Supplementary Note: Sequential redesign of a nanobody against the TnpV protein of Enterococcus

The target is the TnpV protein from Enterococcus (the sequence shown may be one domain of it), and the binder is a nanobody; residues are numbered sequentially along each chain as shown.

Target sequence: MRQEGIVVPEVKISINPDHEDPLMSYGKMALSYLRENNQILVQTMMGDGTLMSYLHQKEDWATSQEVKVYQELKQKNPLPETMNIQVVEKHNQMLLSQAKELVTDQLIKSLPTNQMKLESDPFSN

Starting nanobody: QVQLQESGGGLVQAGGSLRLSCAASGSTSSIDTMGWYRQAPGKQREFVAISFGGHTVYAGSVKGRFTISRDNAKNTVYLQMNSLEPEDTAVYYCNVITYSGNYWGQGTQVTVSA

Structure prediction before any mutation:
Amino acid sequence: MRQEGIVVPEVKISINPDHEDPLMSYGKMALSYLRENNQILVQTMMGDGTLMSYLHQKEDWATSQEVKVYQELKQKNPLPETMNIQVVEKHNQMLLSQAKELVTDQLIKSLPTNQMKLESDPFSN
Amino acid sequence: QVQLQESGGGLVQAGGSLRLSCAASGSTSSIDTMGWYRQAPGKQREFVAISFGGHTVYAGSVKGRFTISRDNAKNTVYLQMNSLEPEDTAVYYCNVITYSGNYWGQGTQVTVSA
């Protein structure tokens, strides 16, 4: 027996056809978070035709931020003094992974939610 | 850290108008999103109007009656509420989002009498 999901009532025609590019990882993360944490906003943006433009803006920001954070991490954590290419590659892979974690956290925290976190709720004890 | 100061709520008769204000201070250089949510008794908090990334989005129930605007020099967001209906009665919350934090005002009561 299949469960019914949320029904999208209408096919949307893009107002900006240059935004037909598929979402990449960050954009998909943003969409998934918004669907779980502000579903009515997602439905509204689908109806207004603004959802994909917003998600691409967030994806572009996150991609640019990843490059910035990675360069900052490399500056703070210079390569070990070695000629071993595997040690150099592992070092760079570690810093890139850290940059992606930091940017993912920043991206998610920047998304509108209709649910309050305890530390940001002015009436929470 | 961002501090929010809300104002402008109150009691108004149906058909009337109110203007809500929310001023952000502190670490405001990275503000991404400013907006308004509301919560009526016994209901979930819902978005009302959100300004982000060159876009504005309104809940269907307020579209055409409410207008969000920003004064970037004062880091202040406004909600102009016209043609108020009793169903608009709720606590209205300012929401400001940066890339390092999500901040909520204390809420201001809007009551619309028939």

All structures and binding changes described here were computed by a model; none was measured.

Design 1. The mutations G53L/V57Y/Y99V were made together in the starting nanobody, the first reference. The triple mutant is expected to be a much weaker binder, so the starting nanobody remained the reference. In CDR2, G53 had only brushed target Q57, whereas V57 sat against L41, T44 and M45 on a target helix. In CDR3, Y99 hydrogen-bonded to K58 and packed on W61 and S110. The model could not place the mutant with confidence, so its new contacts are unknown. One possible reason is that tyrosine is too bulky for the place of V57, but the three changes were not separated.

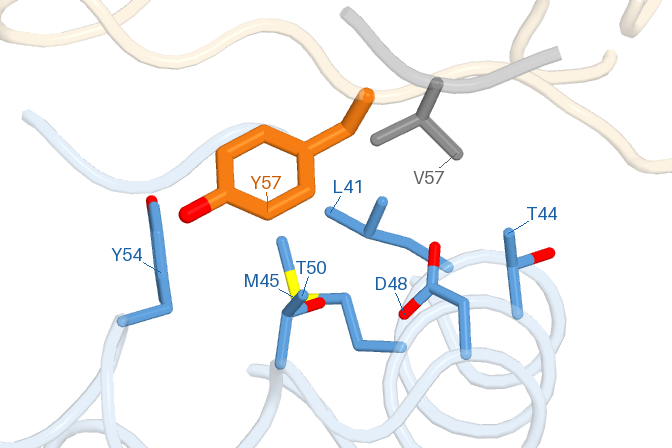
V57Y, with the old side chain in gray, the new one in orange and target residues, including L41, T44, M45 and Y54, in blue. In every panel, a dashed line is a polar contact in that particular model; only those that persist from model to model count as bonds in the text.

Design 2. H55Y/I97E/G101R was built on the starting nanobody. It is predicted to improve binding, and all three mutations were carried into the new reference. In CDR2, H55 had hydrogen-bonded to Q57; Y55 instead packed on T50 and S53 and hydrogen-bonded to S53. In CDR3, I97 had rested on S110 and P112; E97 kept P112, packed on Y54 with a hydrogen bond to it, and formed a salt bridge with K58. R101, replacing a glycine without steady contacts, only grazed Q106, K109, S110 and E119. The binder also shifted, and framework Y37 lost its contacts with T113 and N114. The negative charge of E97 beside the positive K58 probably helped, although the gain belongs to the set as a whole.

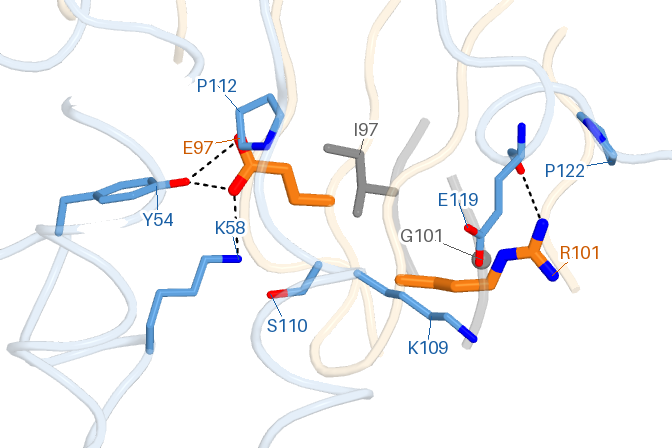
I97E and G101R, drawn with target residues including Y54, K58, K109, S110, P112 and E119.

Design 3. F52Y, a single mutation in CDR2, was added to the new reference. It is predicted to impair binding severely and was dropped. In the reference, F52 packed on T50, S53 and Y54, all on one target helix. No reliable placement was obtained for the tyrosine variant, so no replacement contacts can be described. Tyrosine keeps the aromatic ring and adds a hydroxyl, which suggests that a polar group is poorly tolerated here.

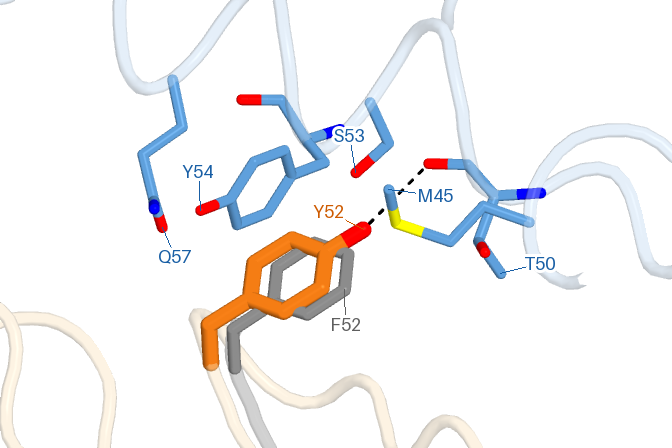
F52Y, drawn with target residues M45, T50, S53, Y54 and Q57.

Design 4. F52W/S100A/N102I combined one CDR2 mutation with two in CDR3. The combination is expected to be a far weaker binder, and the reference was unchanged. F52 had packed on T50, S53 and Y54, and S100 on Q106. N102 was more deeply engaged: its backbone paired with that of K109, its side chain hydrogen-bonded to the backbone of K109 and L111, and it packed on S110. The model gave no trustworthy arrangement for the mutant. Isoleucine cannot make side-chain hydrogen bonds, which may have contributed, but this design alone cannot apportion the loss.

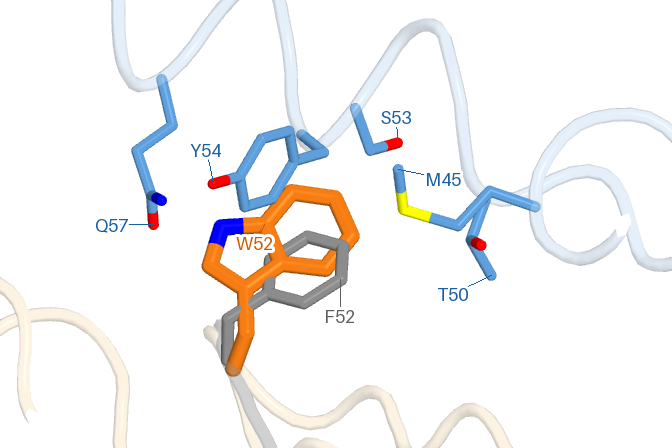
F52W, with the variant laid onto the earlier design's pose, near target residues M45, T50, S53, Y54 and Q57.

Design 5. Y55H/E97F/S100T returned position 55 to its original histidine while changing two CDR3 residues. Binding is predicted to be greatly impaired, and none of the three was kept. At stake were the packing of Y55 on T50 and S53 with its hydrogen bond to S53, the salt bridge from E97 to K58 with its contacts to Y54 and P112, and the packing of S100 on Q106. The variant's position on the target was left uncertain. Phenylalanine has no charge to offer K58, a plausible part of the loss, though the other two mutations may also have mattered.

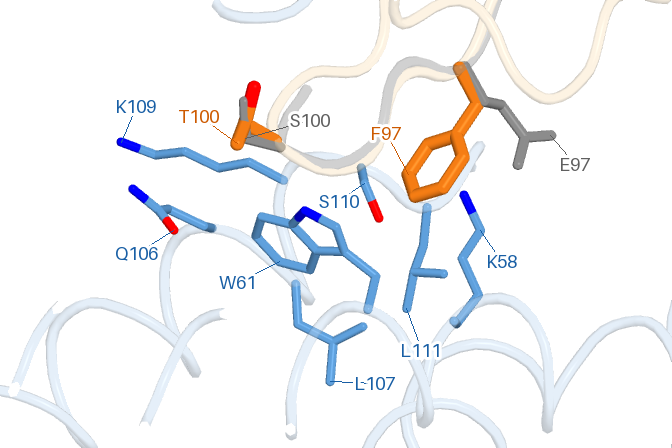
E97F and S100T, with the variant laid onto the earlier design's pose, near target residues including K58, W61, Q106 and S110.

Design 6. N102R changed a single residue in CDR3. This variant is expected to be a much weaker binder, and N102 was retained. The asparagine had joined its backbone to that of K109, used its side chain to hydrogen-bond to the backbone of K109 and L111, and packed on S110. How the arginine would sit could not be predicted with confidence. Arginine is longer and positively charged, and both its size and its charge, close to K109, may be unfavorable.

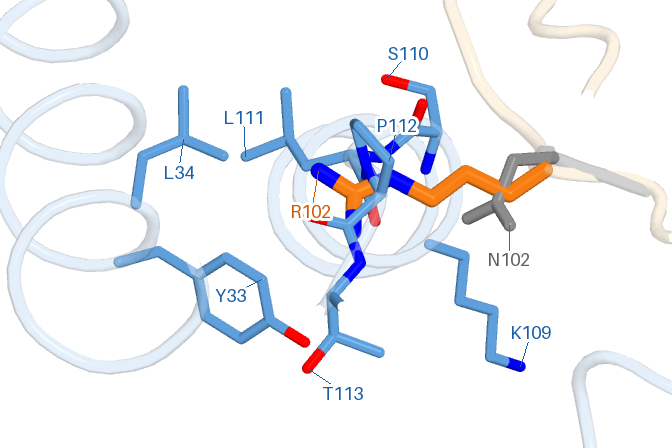
N102R, with the variant laid onto the earlier design's pose, near target residues including K109, S110, L111 and P112.

Design 7. E97M tested position 97 alone. It is predicted to impair binding by a large margin, and the reference stood. E97 had held K58 in a salt bridge, hydrogen-bonded to Y54, and packed on Y54 and P112. The methionine variant had no dependable predicted pose. Methionine is uncharged, so it could not restore the salt bridge. Because nothing else changed, the loss can be assigned to this substitution.

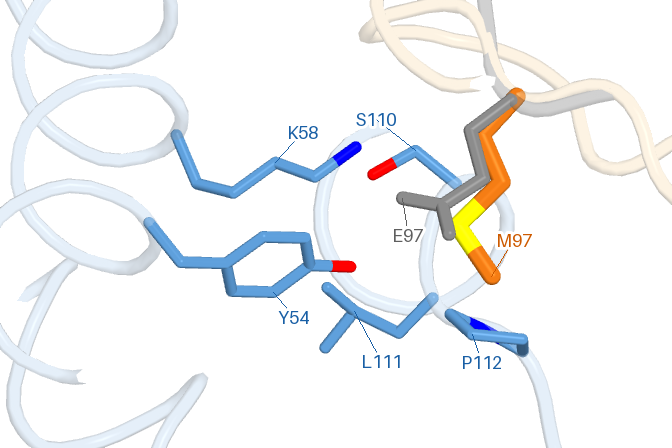
E97M, with the variant laid onto the earlier design's pose, near target residues Y54, K58, S110, L111 and P112.

Design 8. F52I/Y99F/N102S altered one residue in CDR2 and two in CDR3. Together they are expected to weaken binding greatly, and they were set aside. F52 had packed on T50, S53 and Y54; Y99, in this reference, packed on W61; and N102 provided its hydrogen bonds to K109 and L111 along with packing on S110. The model settled on no clear pose for the mutant. Isoleucine gives up the aromatic ring at position 52, one possible cause, but the design does not isolate it.

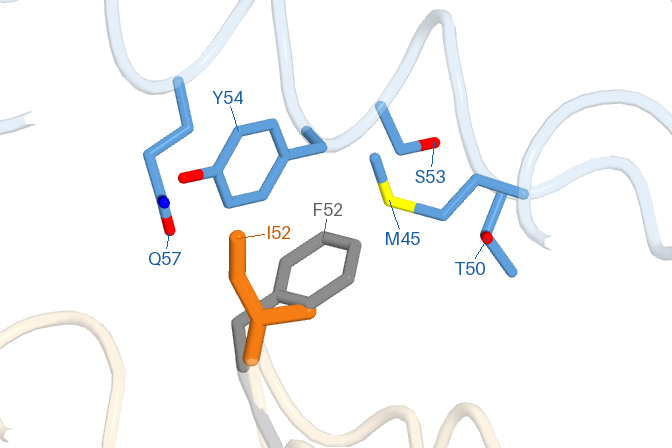
F52I, with the variant laid onto the earlier design's pose, near target residues M45, T50, S53, Y54 and Q57.

Design 9. F52W was examined on its own. It is predicted to impair binding, though less drastically than the combination containing it in design 4, and F52 was kept. Here the model did place the binder. W52 still packed on T50, S53 and Y54 and additionally reached M45 and Q57, while framework Q44 gained contact with N114. Neighboring Y55, however, lost its packing on T50 and its hydrogen bond to S53. The larger tryptophan may have cost more by disturbing Y55 than it gained in surface. At least one of S100A and N102I presumably deepened the loss in design 4.

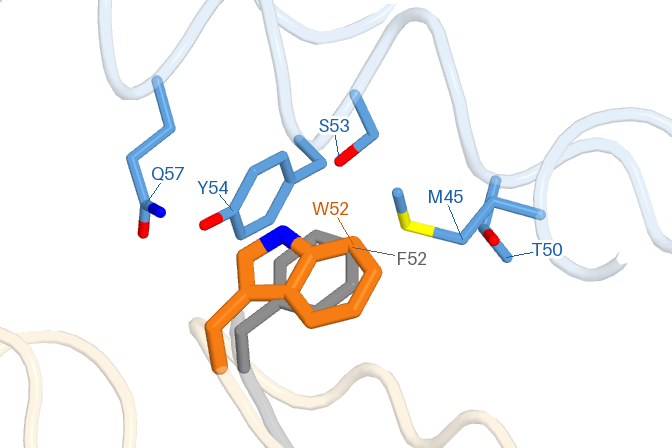
F52W, drawn with target residues M45, T50, S53, Y54 and Q57.

Design 10. N95M/Y99D/N102K placed three mutations in CDR3. The result is expected to be a far weaker binder, and the reference was not replaced. N95 had made only passing contact with P112, Y99 had packed on W61, and N102 had bonded to K109 and L111 while packing on S110. No confident placement emerged for the mutant. Aspartate at position 99 would set a charge in place of a ring that packed on tryptophan, a likely handicap, but blame cannot be divided among the three.

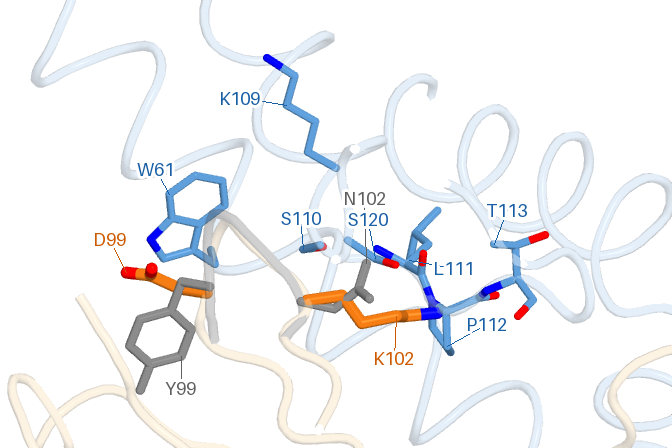
N102K and Y99D, with the variant laid onto the earlier design's pose, near target residues including W61, K109, S110 and L111.

Design 11. T98I replaced one small polar CDR3 residue with a larger apolar one. Binding is predicted to be severely impaired, and T98 stayed. The result is surprising from the contacts alone, since T98 only skimmed K58 and S110. With no reliable pose for the variant, the contacts do not explain the size of the loss. Its neighbors E97 and Y99 did touch the target, so an indirect effect on the loop is possible.

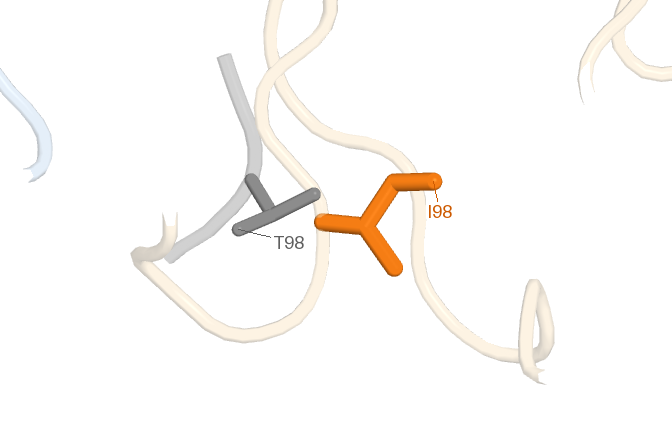
T98I, with no target residue close enough to be drawn.

Design 12. Y103S changed a CDR3 residue near the start of the following framework. It is expected to be a weaker binder, and the mutation was not adopted. Neither Y103 nor S103 had a steady contact with the target. The differences lay elsewhere: I50 no longer packed on L41, and the side chain of N102 lost its hydrogen bond to the backbone of L111, while N102 gained packing on P112. Y103 may therefore support the binder's own loops, although the contacts do not prove it.

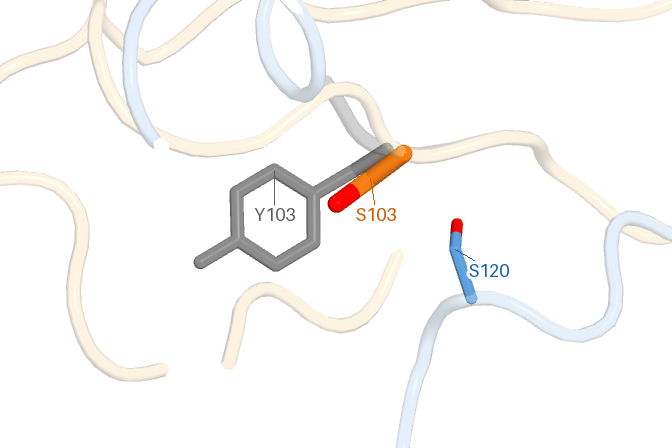
Y103S, drawn with target residue S120.

Design 13. F52R put a long, positively charged side chain at position 52. It is predicted to impair binding greatly, and the phenylalanine was again retained. F52 had packed its ring on T50, S53 and Y54. The arginine variant could not be positioned with any confidence. An arginine lacks the apolar ring that made this contact, and its charge had no acidic partner among those three residues.

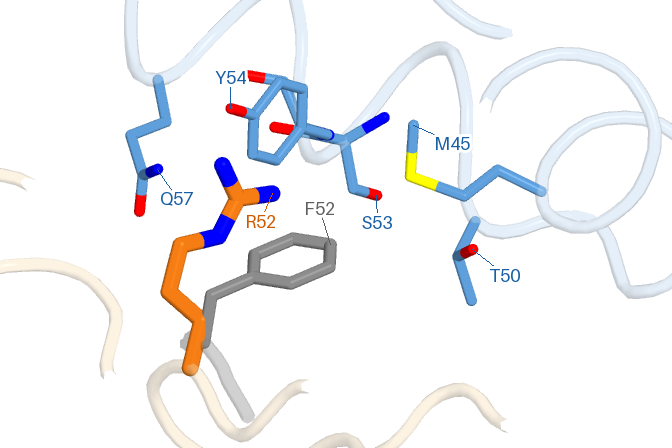
F52R, with the variant laid onto the earlier design's pose, near target residues M45, T50, S53, Y54 and Q57.

Design 14. D32L/E97D/N102Q touched CDR1 once and CDR3 twice. The trio is expected to bind far more weakly, leaving the reference in place. D32 had packed on Q57 and shared a salt bridge with K58, the same lysine held by E97; N102 had bonded to K109 and L111. The model reached no firm pose. D32L removes one of the two negative charges facing K58, which may have hurt. E97D preserves charge on a shorter side chain, and its separate effect remains unknown.

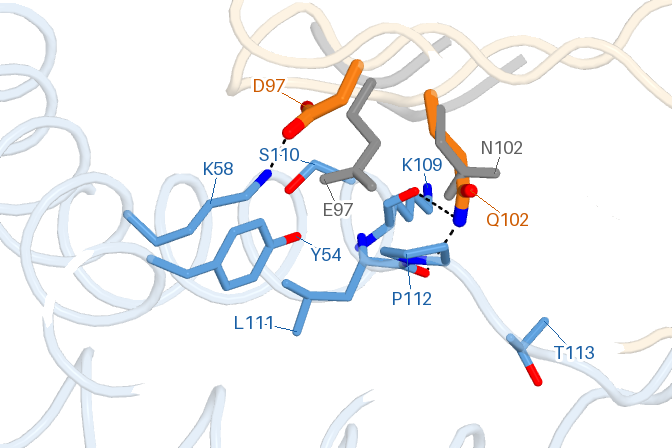
N102Q and E97D, drawn with target residues including Y54, K58, K109, L111 and P112.

Design 15. Y55R/V57L/E97T combined two CDR2 mutations with one in CDR3. It is predicted to be a much poorer binder, and all three were discarded. Y55 had packed on T50 and S53 with a hydrogen bond to S53, V57 had packed on T44, M45 and T50, and E97 had paired with K58. The mutant's placement was too uncertain to read. Threonine carries no charge for K58, a probable contribution, but Y55R and V57L were not tested apart from it.

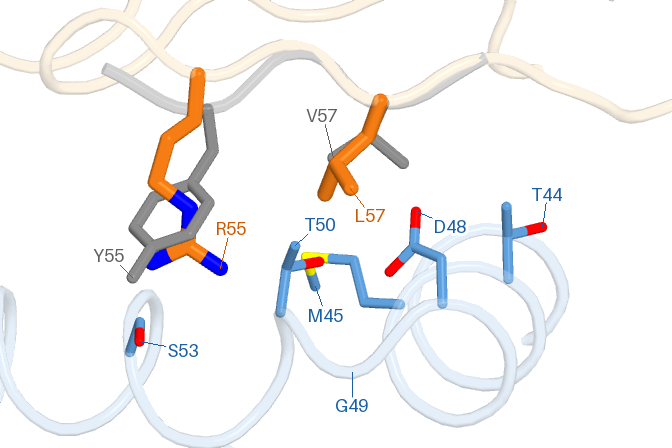
Y55R and V57L, with the variant laid onto the earlier design's pose, near target residues including T44, M45, T50 and S53.

Design 16. Y99P was a single mutation in CDR3. It is predicted to improve binding, and P99 was carried into a new reference. Y99 had packed on W61. P99 kept that contact, and its backbone gained a hydrogen bond to S110; nearby, N102 also packed on P112. The one listed loss was the packing of framework Y93 on M116. Proline is smaller yet still apolar, which may let it retain W61 while the loop backbone comes within reach of S110.

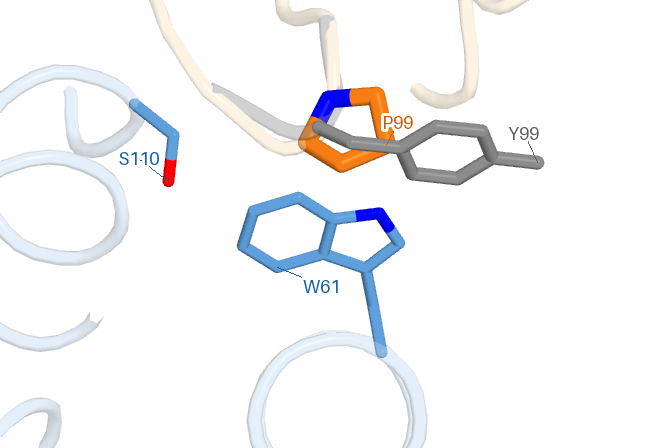
Y99P, drawn with target residues W61 and S110.

Design 17. N102G was tested in the P99 reference. It is expected to be a far weaker binder, and N102 was kept. The asparagine had paired with K109 through its backbone, hydrogen-bonded through its side chain to the backbone of K109 and L111, and packed on S110 and P112. In the mutant the binder moved, and G102 had no steady contact with the target. Glycine has no side chain with which to make those hydrogen bonds, a likely reason that the arrangement was lost.

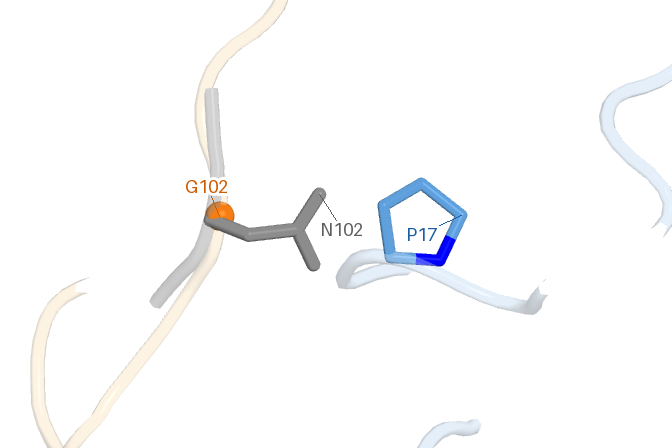
N102G, with the old binder laid onto the new pose, near target residue P17.

Design 18. F52W/Y55P/S100I was also built on the P99 reference. The triple mutant is predicted to impair binding greatly, and the reference was retained. F52 had packed on T50, S53 and Y54, Y55 on T50 and S53 with a hydrogen bond to S53, and S100 on W61 and Q106. None of the three replacements kept a steady contact. D32 also lost its salt bridge with K58, and T33 its hydrogen bond to Q57. Proline has no hydroxyl to replace that of Y55, but the wider loss cannot be pinned on one mutation.

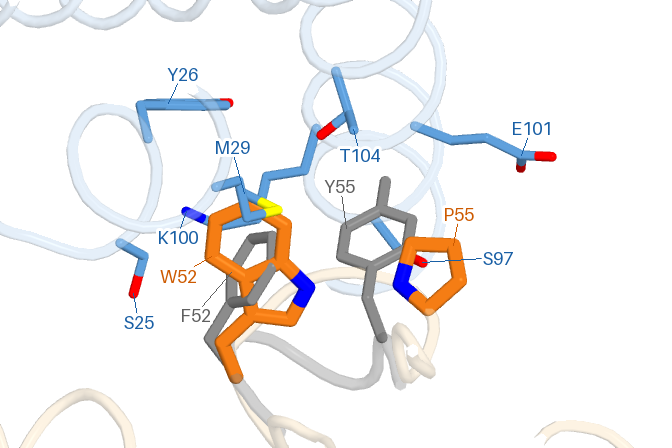
F52W and Y55P, with the old binder laid onto the new pose, near target residues including Y26, M29, K100 and E101.

The best design overall was therefore the starting nanobody carrying H55Y, I97E, Y99P and G101R, which is predicted to bind far more strongly than the start.

Final nanobody: QVQLQESGGGLVQAGGSLRLSCAASGSTSSIDTMGWYRQAPGKQREFVAISFGGYTVYAGSVKGRFTISRDNAKNTVYLQMNSLEPEDTAVYYCNVETPSRNYWGQGTQVTVSA

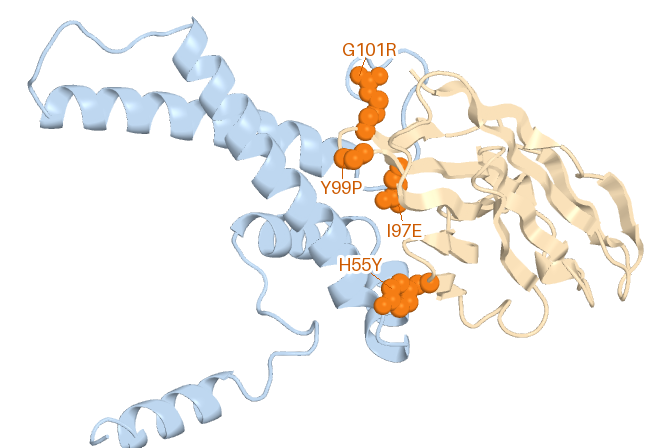
The whole final complex, with the target in pale blue, the binder in pale orange and the side chains that differ from the start as orange spheres.

For this target, the predictions favor a binder that meets the K58 region with negative charge. In the final design, D32 and E97 both form salt bridges with K58, and E97 also engages Y54. Replacing E97 with methionine alone was predicted to be very costly; aspartate, threonine and phenylalanine appeared only in failed combinations, so their own effects are uncertain.

Position 52 favors phenylalanine against T50, S53 and Y54. Tyrosine, arginine and tryptophan were each predicted to be worse alone, tryptophan least severely, and isoleucine failed only in company. Extra contacts were not enough to rescue tryptophan.

Position 102 favors asparagine, whose backbone and side chain both bond to the target around K109 and L111. Arginine and glycine each failed alone; isoleucine, serine, lysine and glutamine failed within combinations. Position 99 favors proline beside W61 and S110, whereas valine, phenylalanine and aspartate were seen only in unsuccessful groups.

Y55 suits T50 and S53 in the final model, but its benefit was never isolated, nor was that of R101. The small apolar V57 fits against T44, M45 and T50, with leucine and tyrosine disfavored only in combinations. T98 and Y103 are best left alone, even though neither makes a substantial contact: residues that seem idle may still matter to the loop. The predictions therefore advise against adding bulk, polarity or charge at position 52, removing the charge at 97, or disturbing N102.